# Fitting an antibody to a DKNYY domain

The starting design is an antibody Fv of 229 residues with no well-defined position on its target, a DKNYY domain-containing protein from Bacteroidales. All structures and changes in binding described here are predicted, not measured.

Target sequence, possibly one domain of the protein: FTLLGRGYAKDNFRVFYKGQKIDGATASSFTLLGRGYAKDNFRVFYKGMKIENAASSSFVVLDNGYAKDTFNTYYKGRKI

Starting design: VH: EVQLLESGGGLVQPGGSLRLTCATSGFTFSDSYMSWVRQAPGKGLEWVSSYDADDDSAYYADSVKGRFTISRDNSKSTLSLHMNSLRAEDSALYFCAKLDETSEYLGAFDSWGQGTLVTVSS VL: DIQMTQSPSTLSASVGDRVTITCRASQSVNKYLAWYQQKPGKAPKLLIYTVSKLQSGVPSRFSGSGSGTEFTLTISSLQPDDFATYYCQHGLDYPPTFGQGTKVEIK

H: and L: mark the binder's heavy and light chains, and residues without a prefix belong to the target. Numbering runs sequentially along each chain. Each candidate is built on and compared with the best design so far, called the reference.

## CDR-H2 and CDR-L3

Carrying H:Asp54 to Glu and L:Tyr94 to Phe, the binder is predicted to attach less firmly. One substitution lengthens an acid and the other removes a hydroxyl. Neither design can be placed reliably, so contacts offer no explanation.

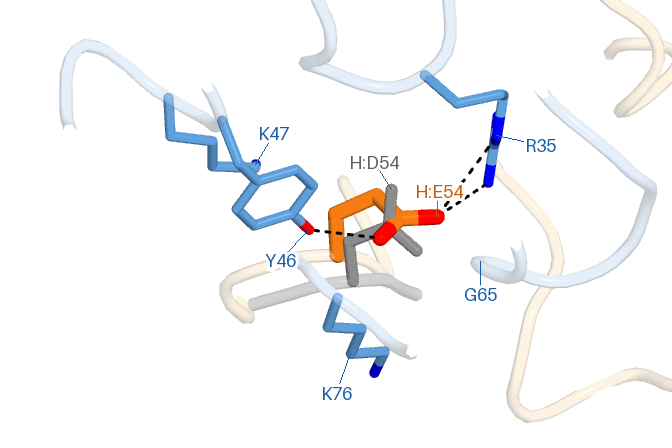
H:Asp54 to Glu with Arg35, Tyr46, Lys47 and Lys76, showing the old side chain in gray, the new in orange and target residues in blue. These views use one predicted model apiece and draw its polar contacts as dashes; the description keeps to bonds found in a majority of the models.

The computed outcome of L:Gly91 to Arg with L:Tyr94 to Gly is a loss of binding. Adding a bulky cation and removing a ring may reshape CDR-L3, but the placement stays uncertain. The starting design remains the reference.

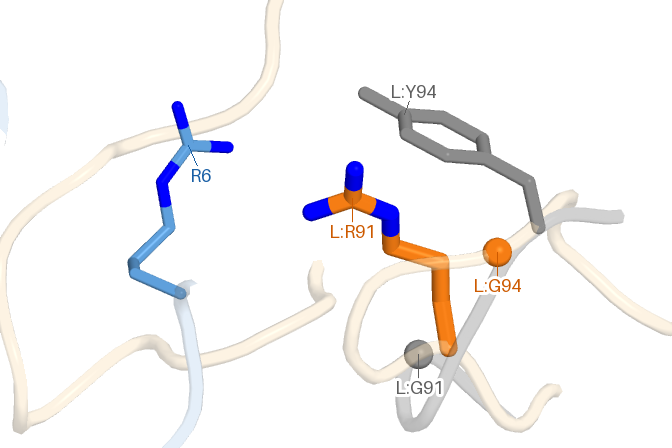
L:Gly91 to Arg and L:Tyr94 to Gly near Arg6, with the old binder laid onto the new pose.

After H:Ala53 to Val, H:Ser57 to Lys and L:Tyr94 to Phe, the predicted affinity is higher, and all three are carried forward. The binder now takes a defined position. H:Val53 grazes Arg35 and Lys76, while H:Lys57 and L:Phe94 make no consistent contact. These sparse contacts do not explain the gain, and no single substitution can claim it.

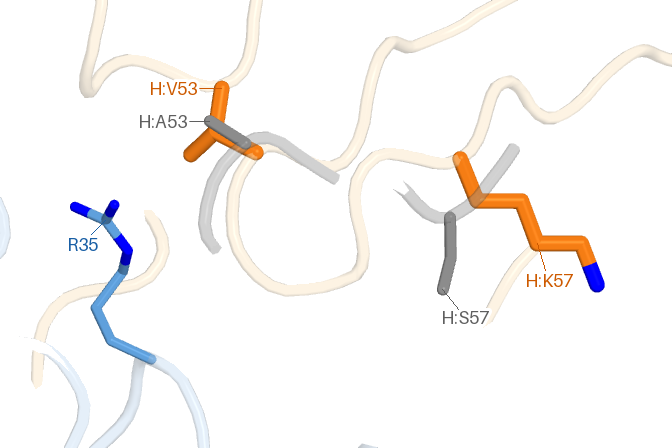
H:Ala53 to Val and H:Ser57 to Lys, shown with Arg35.

The candidate with H:Asp55 to Ser and L:Asp93 to Leu, set against the reference, is modelled as a far weaker binder. In the reference, H:Asp55 forms salt bridges with Lys18 and Lys47, and L:Asp93 hydrogen-bonds to the backbone of Arg6. Serine lacks the charge and leucine's side chain cannot hydrogen-bond, which may be why the binder loses its defined position.

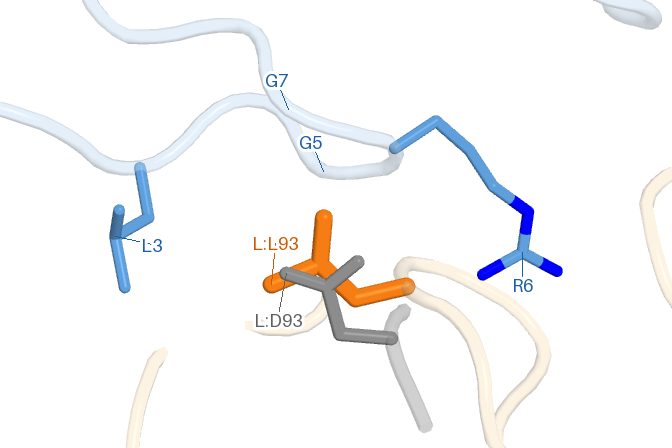
L:Asp93 to Leu near Gly5, Arg6 and Gly7, with the candidate laid onto the reference pose.

## The heavy-chain loops around Asn64 and Arg35

All told, the candidate with H:Thr28 to Pro and H:Leu99 to Ile is expected to bind more strongly, and it becomes the reference. H:Pro28 rests against Asn64, which threonine only brushes, and its ring may also stiffen CDR-H1. Neither residue at H:99 touches the target consistently, though an indirect contribution remains possible.

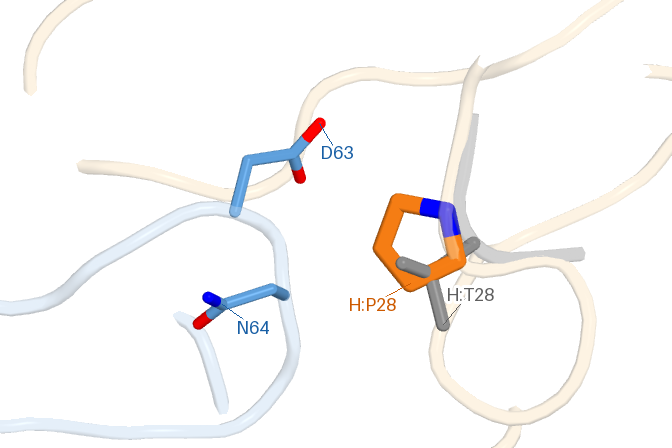
H:Thr28 to Pro beside Asp63 and Asn64.

Consider H:Pro28 to Asn, H:Asp54 to Ser and H:Ser103 to Thr, which together greatly worsen predicted binding. The candidate has no reliable placement. It gives up the proline against Asn64 and the acid that pairs with Arg35. In CDR-H3, H:Ser103 makes a backbone-to-backbone hydrogen bond with Leu33, on a target strand, and threonine's extra methyl might crowd that approach.

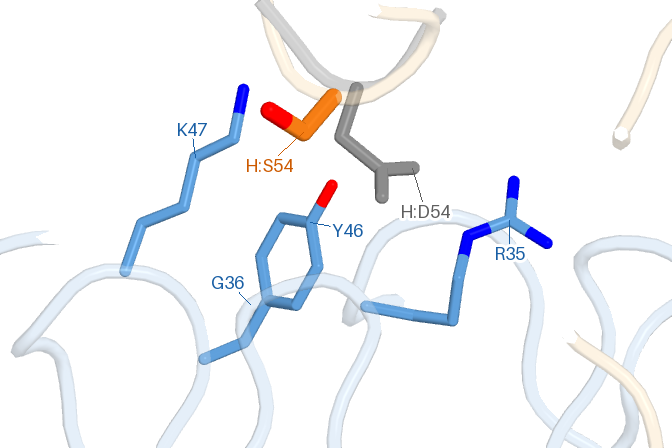
H:Asp54 to Ser near Arg35, Tyr46 and Lys47, with the candidate laid onto the reference pose.

## CDR-L3 along Gly5 and Arg6

Carrying L:Leu92 to Pro, the binder is expected to hold the target less firmly. Both residues lie against Gly5, but proline lacks an amide hydrogen, and the backbone-to-backbone bond with Arg6 disappears while another hydrogen bond to Arg6 survives. That loss is a plausible cause, although heavy-chain contacts also shift: H:Lys98 loses its salt bridge with Asp63, and H:Asp31 gains one with Arg35.

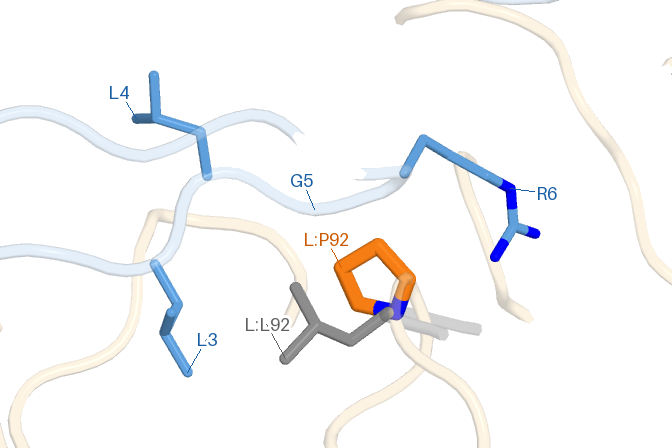
L:Leu92 to Pro alongside Leu3, Leu4, Gly5 and Arg6.

The predicted outcome of H:Lys98 to Leu with L:Leu92 to Phe is a large loss of binding. Leucine cannot replace the lysine's salt bridge to Asp63, and phenylalanine may be too bulky beside Gly5. Either could account for the binder's now uncertain position.

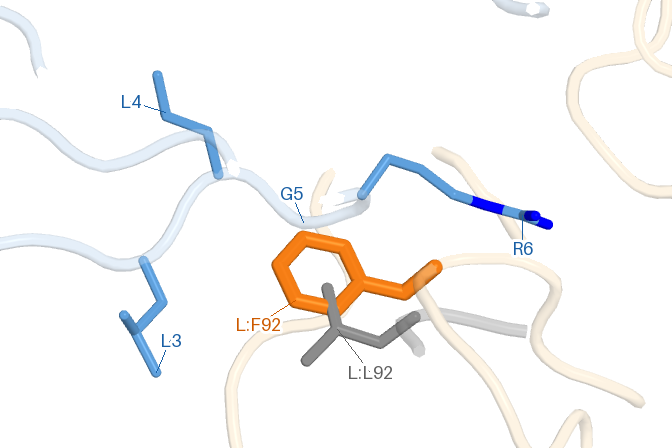
L:Leu92 to Phe alongside Leu3, Leu4, Gly5 and Arg6.

## CDR-H3 and its neighbouring loops

After H:Val53 to Gln, H:Asp55 to Gln and H:Ser103 to Val, the computed affinity is far lower. No clear binding position emerges. H:Val53 bonds to Lys76 through its backbone, which glutamine could in principle do too. Likelier causes are the lost charge facing Lys18 and Lys47, or a branched side chain crowding Leu33.

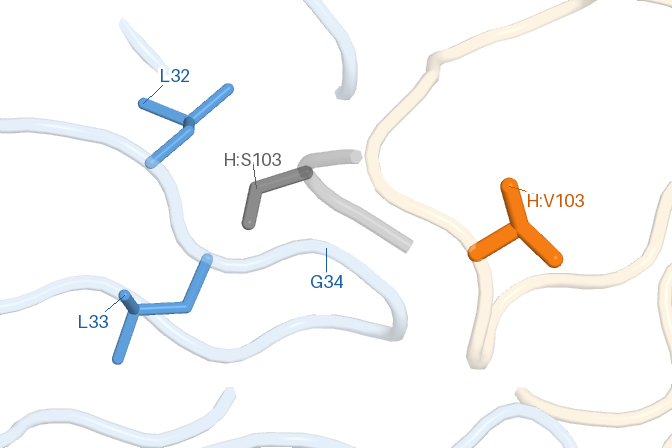
H:Ser103 to Val near Leu32, Leu33 and Gly34, with the candidate laid onto the reference pose.

The H:Glu101 to Gln candidate, set against the reference, is predicted to be a much weaker binder. The glutamate forms a salt bridge with Arg6, lies against Arg35 and bonds to its backbone. Glutamine has nearly the same shape, yet the binder no longer settles in place. This isolated substitution points to the importance of the negative charge.

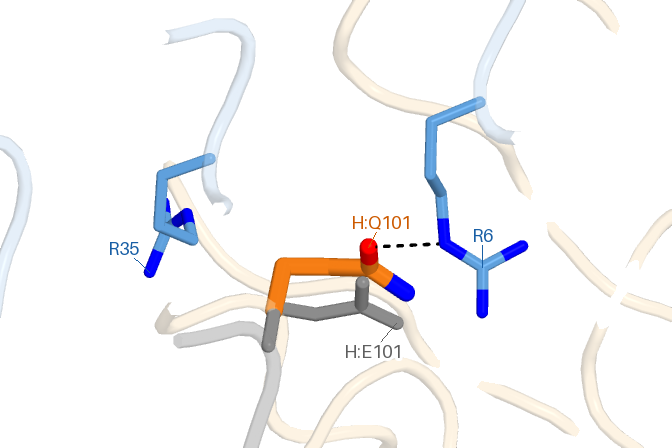
H:Glu101 to Gln with Arg6 and Arg35.

All told, the H:Gly107 to Arg candidate is modelled to bind far more weakly. The glycine sits just within reach of Arg6. Arginine probably brings both crowding and charge repulsion there, consistent with the loss of a defined placement.

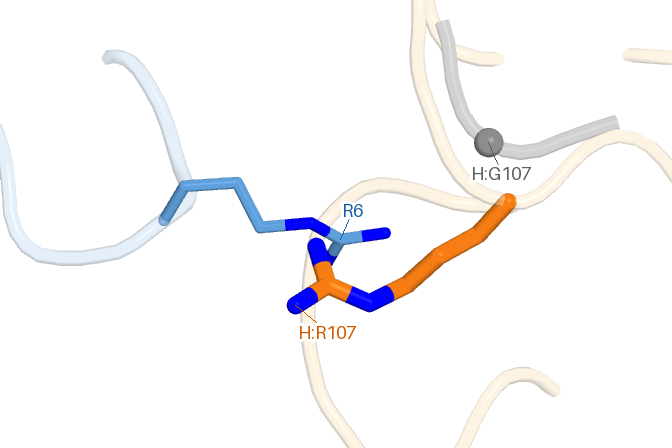
H:Gly107 to Arg near Arg6, with the candidate laid onto the reference pose.

Consider H:Lys98 to Arg with L:Asp93 to Asn, a pair that sharply worsens predicted binding. Arginine keeps the charge but loses the salt bridge to Asp63, suggesting that geometry matters too. L:Asn93 only skims Arg6, where the aspartate makes a salt bridge and a hydrogen bond. H:Asp31 also loses its hydrogen bond to Tyr75, and H:Thr102 its contact with Asp63.

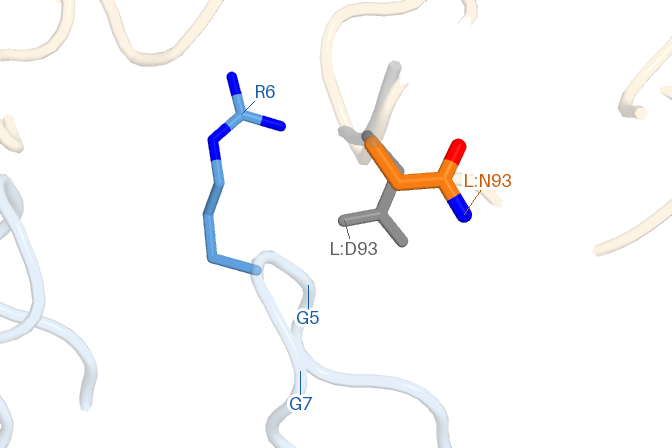
L:Asp93 to Asn beside Gly5, Arg6 and Gly7.

## Around Arg35, Lys47 and Lys76

Carrying H:Asp54 to Glu and H:Thr102 to Ser, the binder is predicted to attach more firmly, and both substitutions are kept. The longer acid retains the contacts with Arg35 and Lys47, adding a salt bridge to Lys76 and a hydrogen bond to Tyr46. H:Ser102 fits against Leu62 as well as Asp63, and neighbouring H:Ser103 gains hydrogen bonds to the backbone of Val61.

Either substitution could drive the gain. H:Glu54 also appears in the first candidate, with its lower predicted affinity, so any benefit may depend on the surrounding sequence.

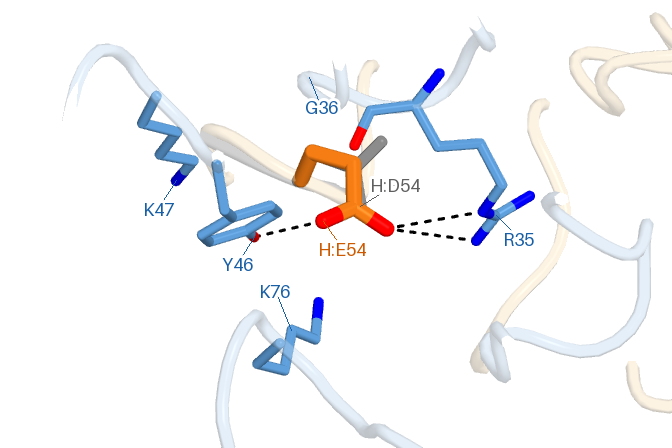
H:Asp54 to Glu among Arg35, Tyr46, Lys47 and Lys76.

The modelled outcome of H:Tyr33 to Asp with H:Asp55 to Gly is a steep loss of binding. The pair removes a ring lying against Arg35 and the acid bridging Lys18 and Lys47, and the placement becomes uncertain. A new acid near Arg35 apparently cannot compensate.

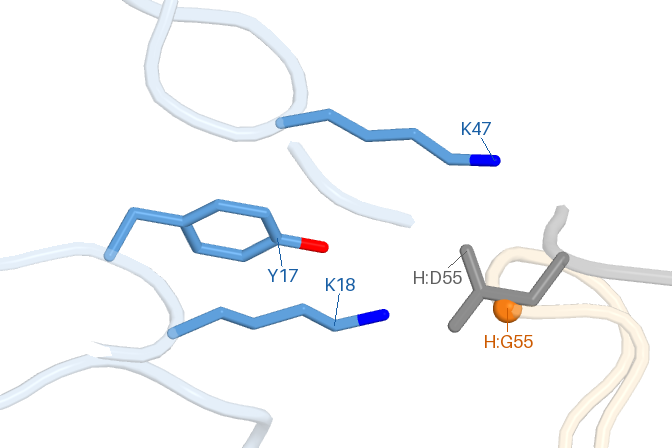
H:Asp55 to Gly with Tyr17, Lys18 and Lys47.

## CDR-L1 beside Leu4 and Leu32

After L:Tyr32 to Lys, the predicted affinity is higher, and the candidate becomes the reference. Tyrosine sits against the target's Leu32, whereas lysine only grazes Leu4 and Leu32, so local contacts do not explain the gain. The binder may reseat itself: H:Glu54 closes against Lys76 and H:Leu106 against Leu33, while H:Glu101 eases off Arg35. L:Leu92 also loses its backbone-to-backbone bond with Arg6, so that bond alone may not explain the earlier L:Pro92 result.

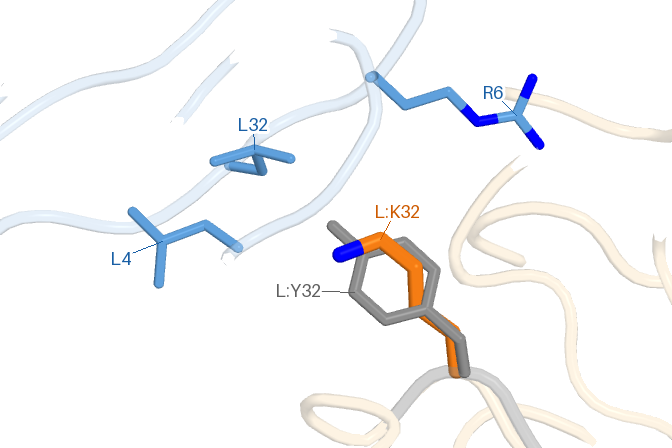
L:Tyr32 to Lys near the target's Leu4, Arg6 and Leu32.

## The whole interface

This last candidate is the best overall, with a confidently modelled interface and far better predicted binding than the start. It carries H:Pro28, H:Val53, H:Glu54, H:Lys57, H:Ile99, H:Ser102, L:Lys32 and L:Phe94.

Final design: VH: EVQLLESGGGLVQPGGSLRLTCATSGFPFSDSYMSWVRQAPGKGLEWVSSYDVEDDKAYYADSVKGRFTISRDNSKSTLSLHMNSLRAEDSALYFCAKIDESSEYLGAFDSWGQGTLVTVSS VL: DIQMTQSPSTLSASVGDRVTITCRASQSVNKKLAWYQQKPGKAPKLLIYTVSKLQSGVPSRFSGSGSGTEFTLTISSLQPDDFATYYCQHGLDFPPTFGQGTKVEIK

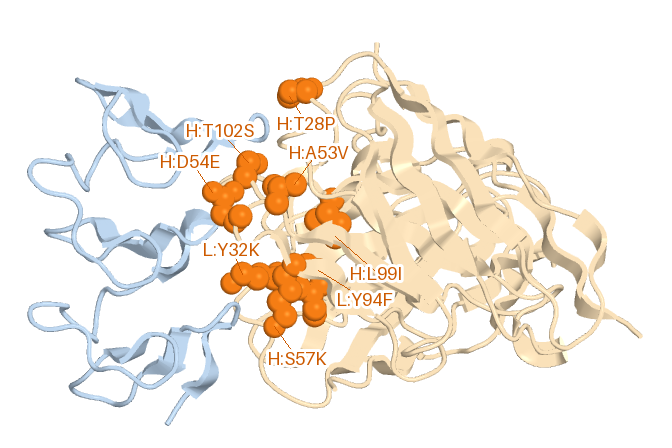
The final complex, with the target in pale blue, the binder in pale orange and side chains that differ from the start as orange spheres.

The predictions favor acids facing the target's basic loop residues: H:Glu101 at Arg6, H:Glu54 at Arg35 and Lys76, and H:Asp55 at Lys47. Of these, only H:Glu101 is tested alone. They also favor keeping H:Lys98 opposite Asp63, and L:Leu92 and L:Asp93 along Gly5 and Arg6.

Small side chains at H:102 and H:103 appear to let CDR-H3 bond to the strand backbones at Leu33 and Val61. Rings supply further packing, with H:Pro28 against Asn64, H:Tyr33 against Arg35 and L:Phe94 against Arg6.

The predictions argue against neutralizing those acids, placing arginine at H:107 or putting proline at L:92. More tentatively, because the substitutions come in groups, they disfavor branching at H:103 and replacing H:Lys98 or H:Tyr33.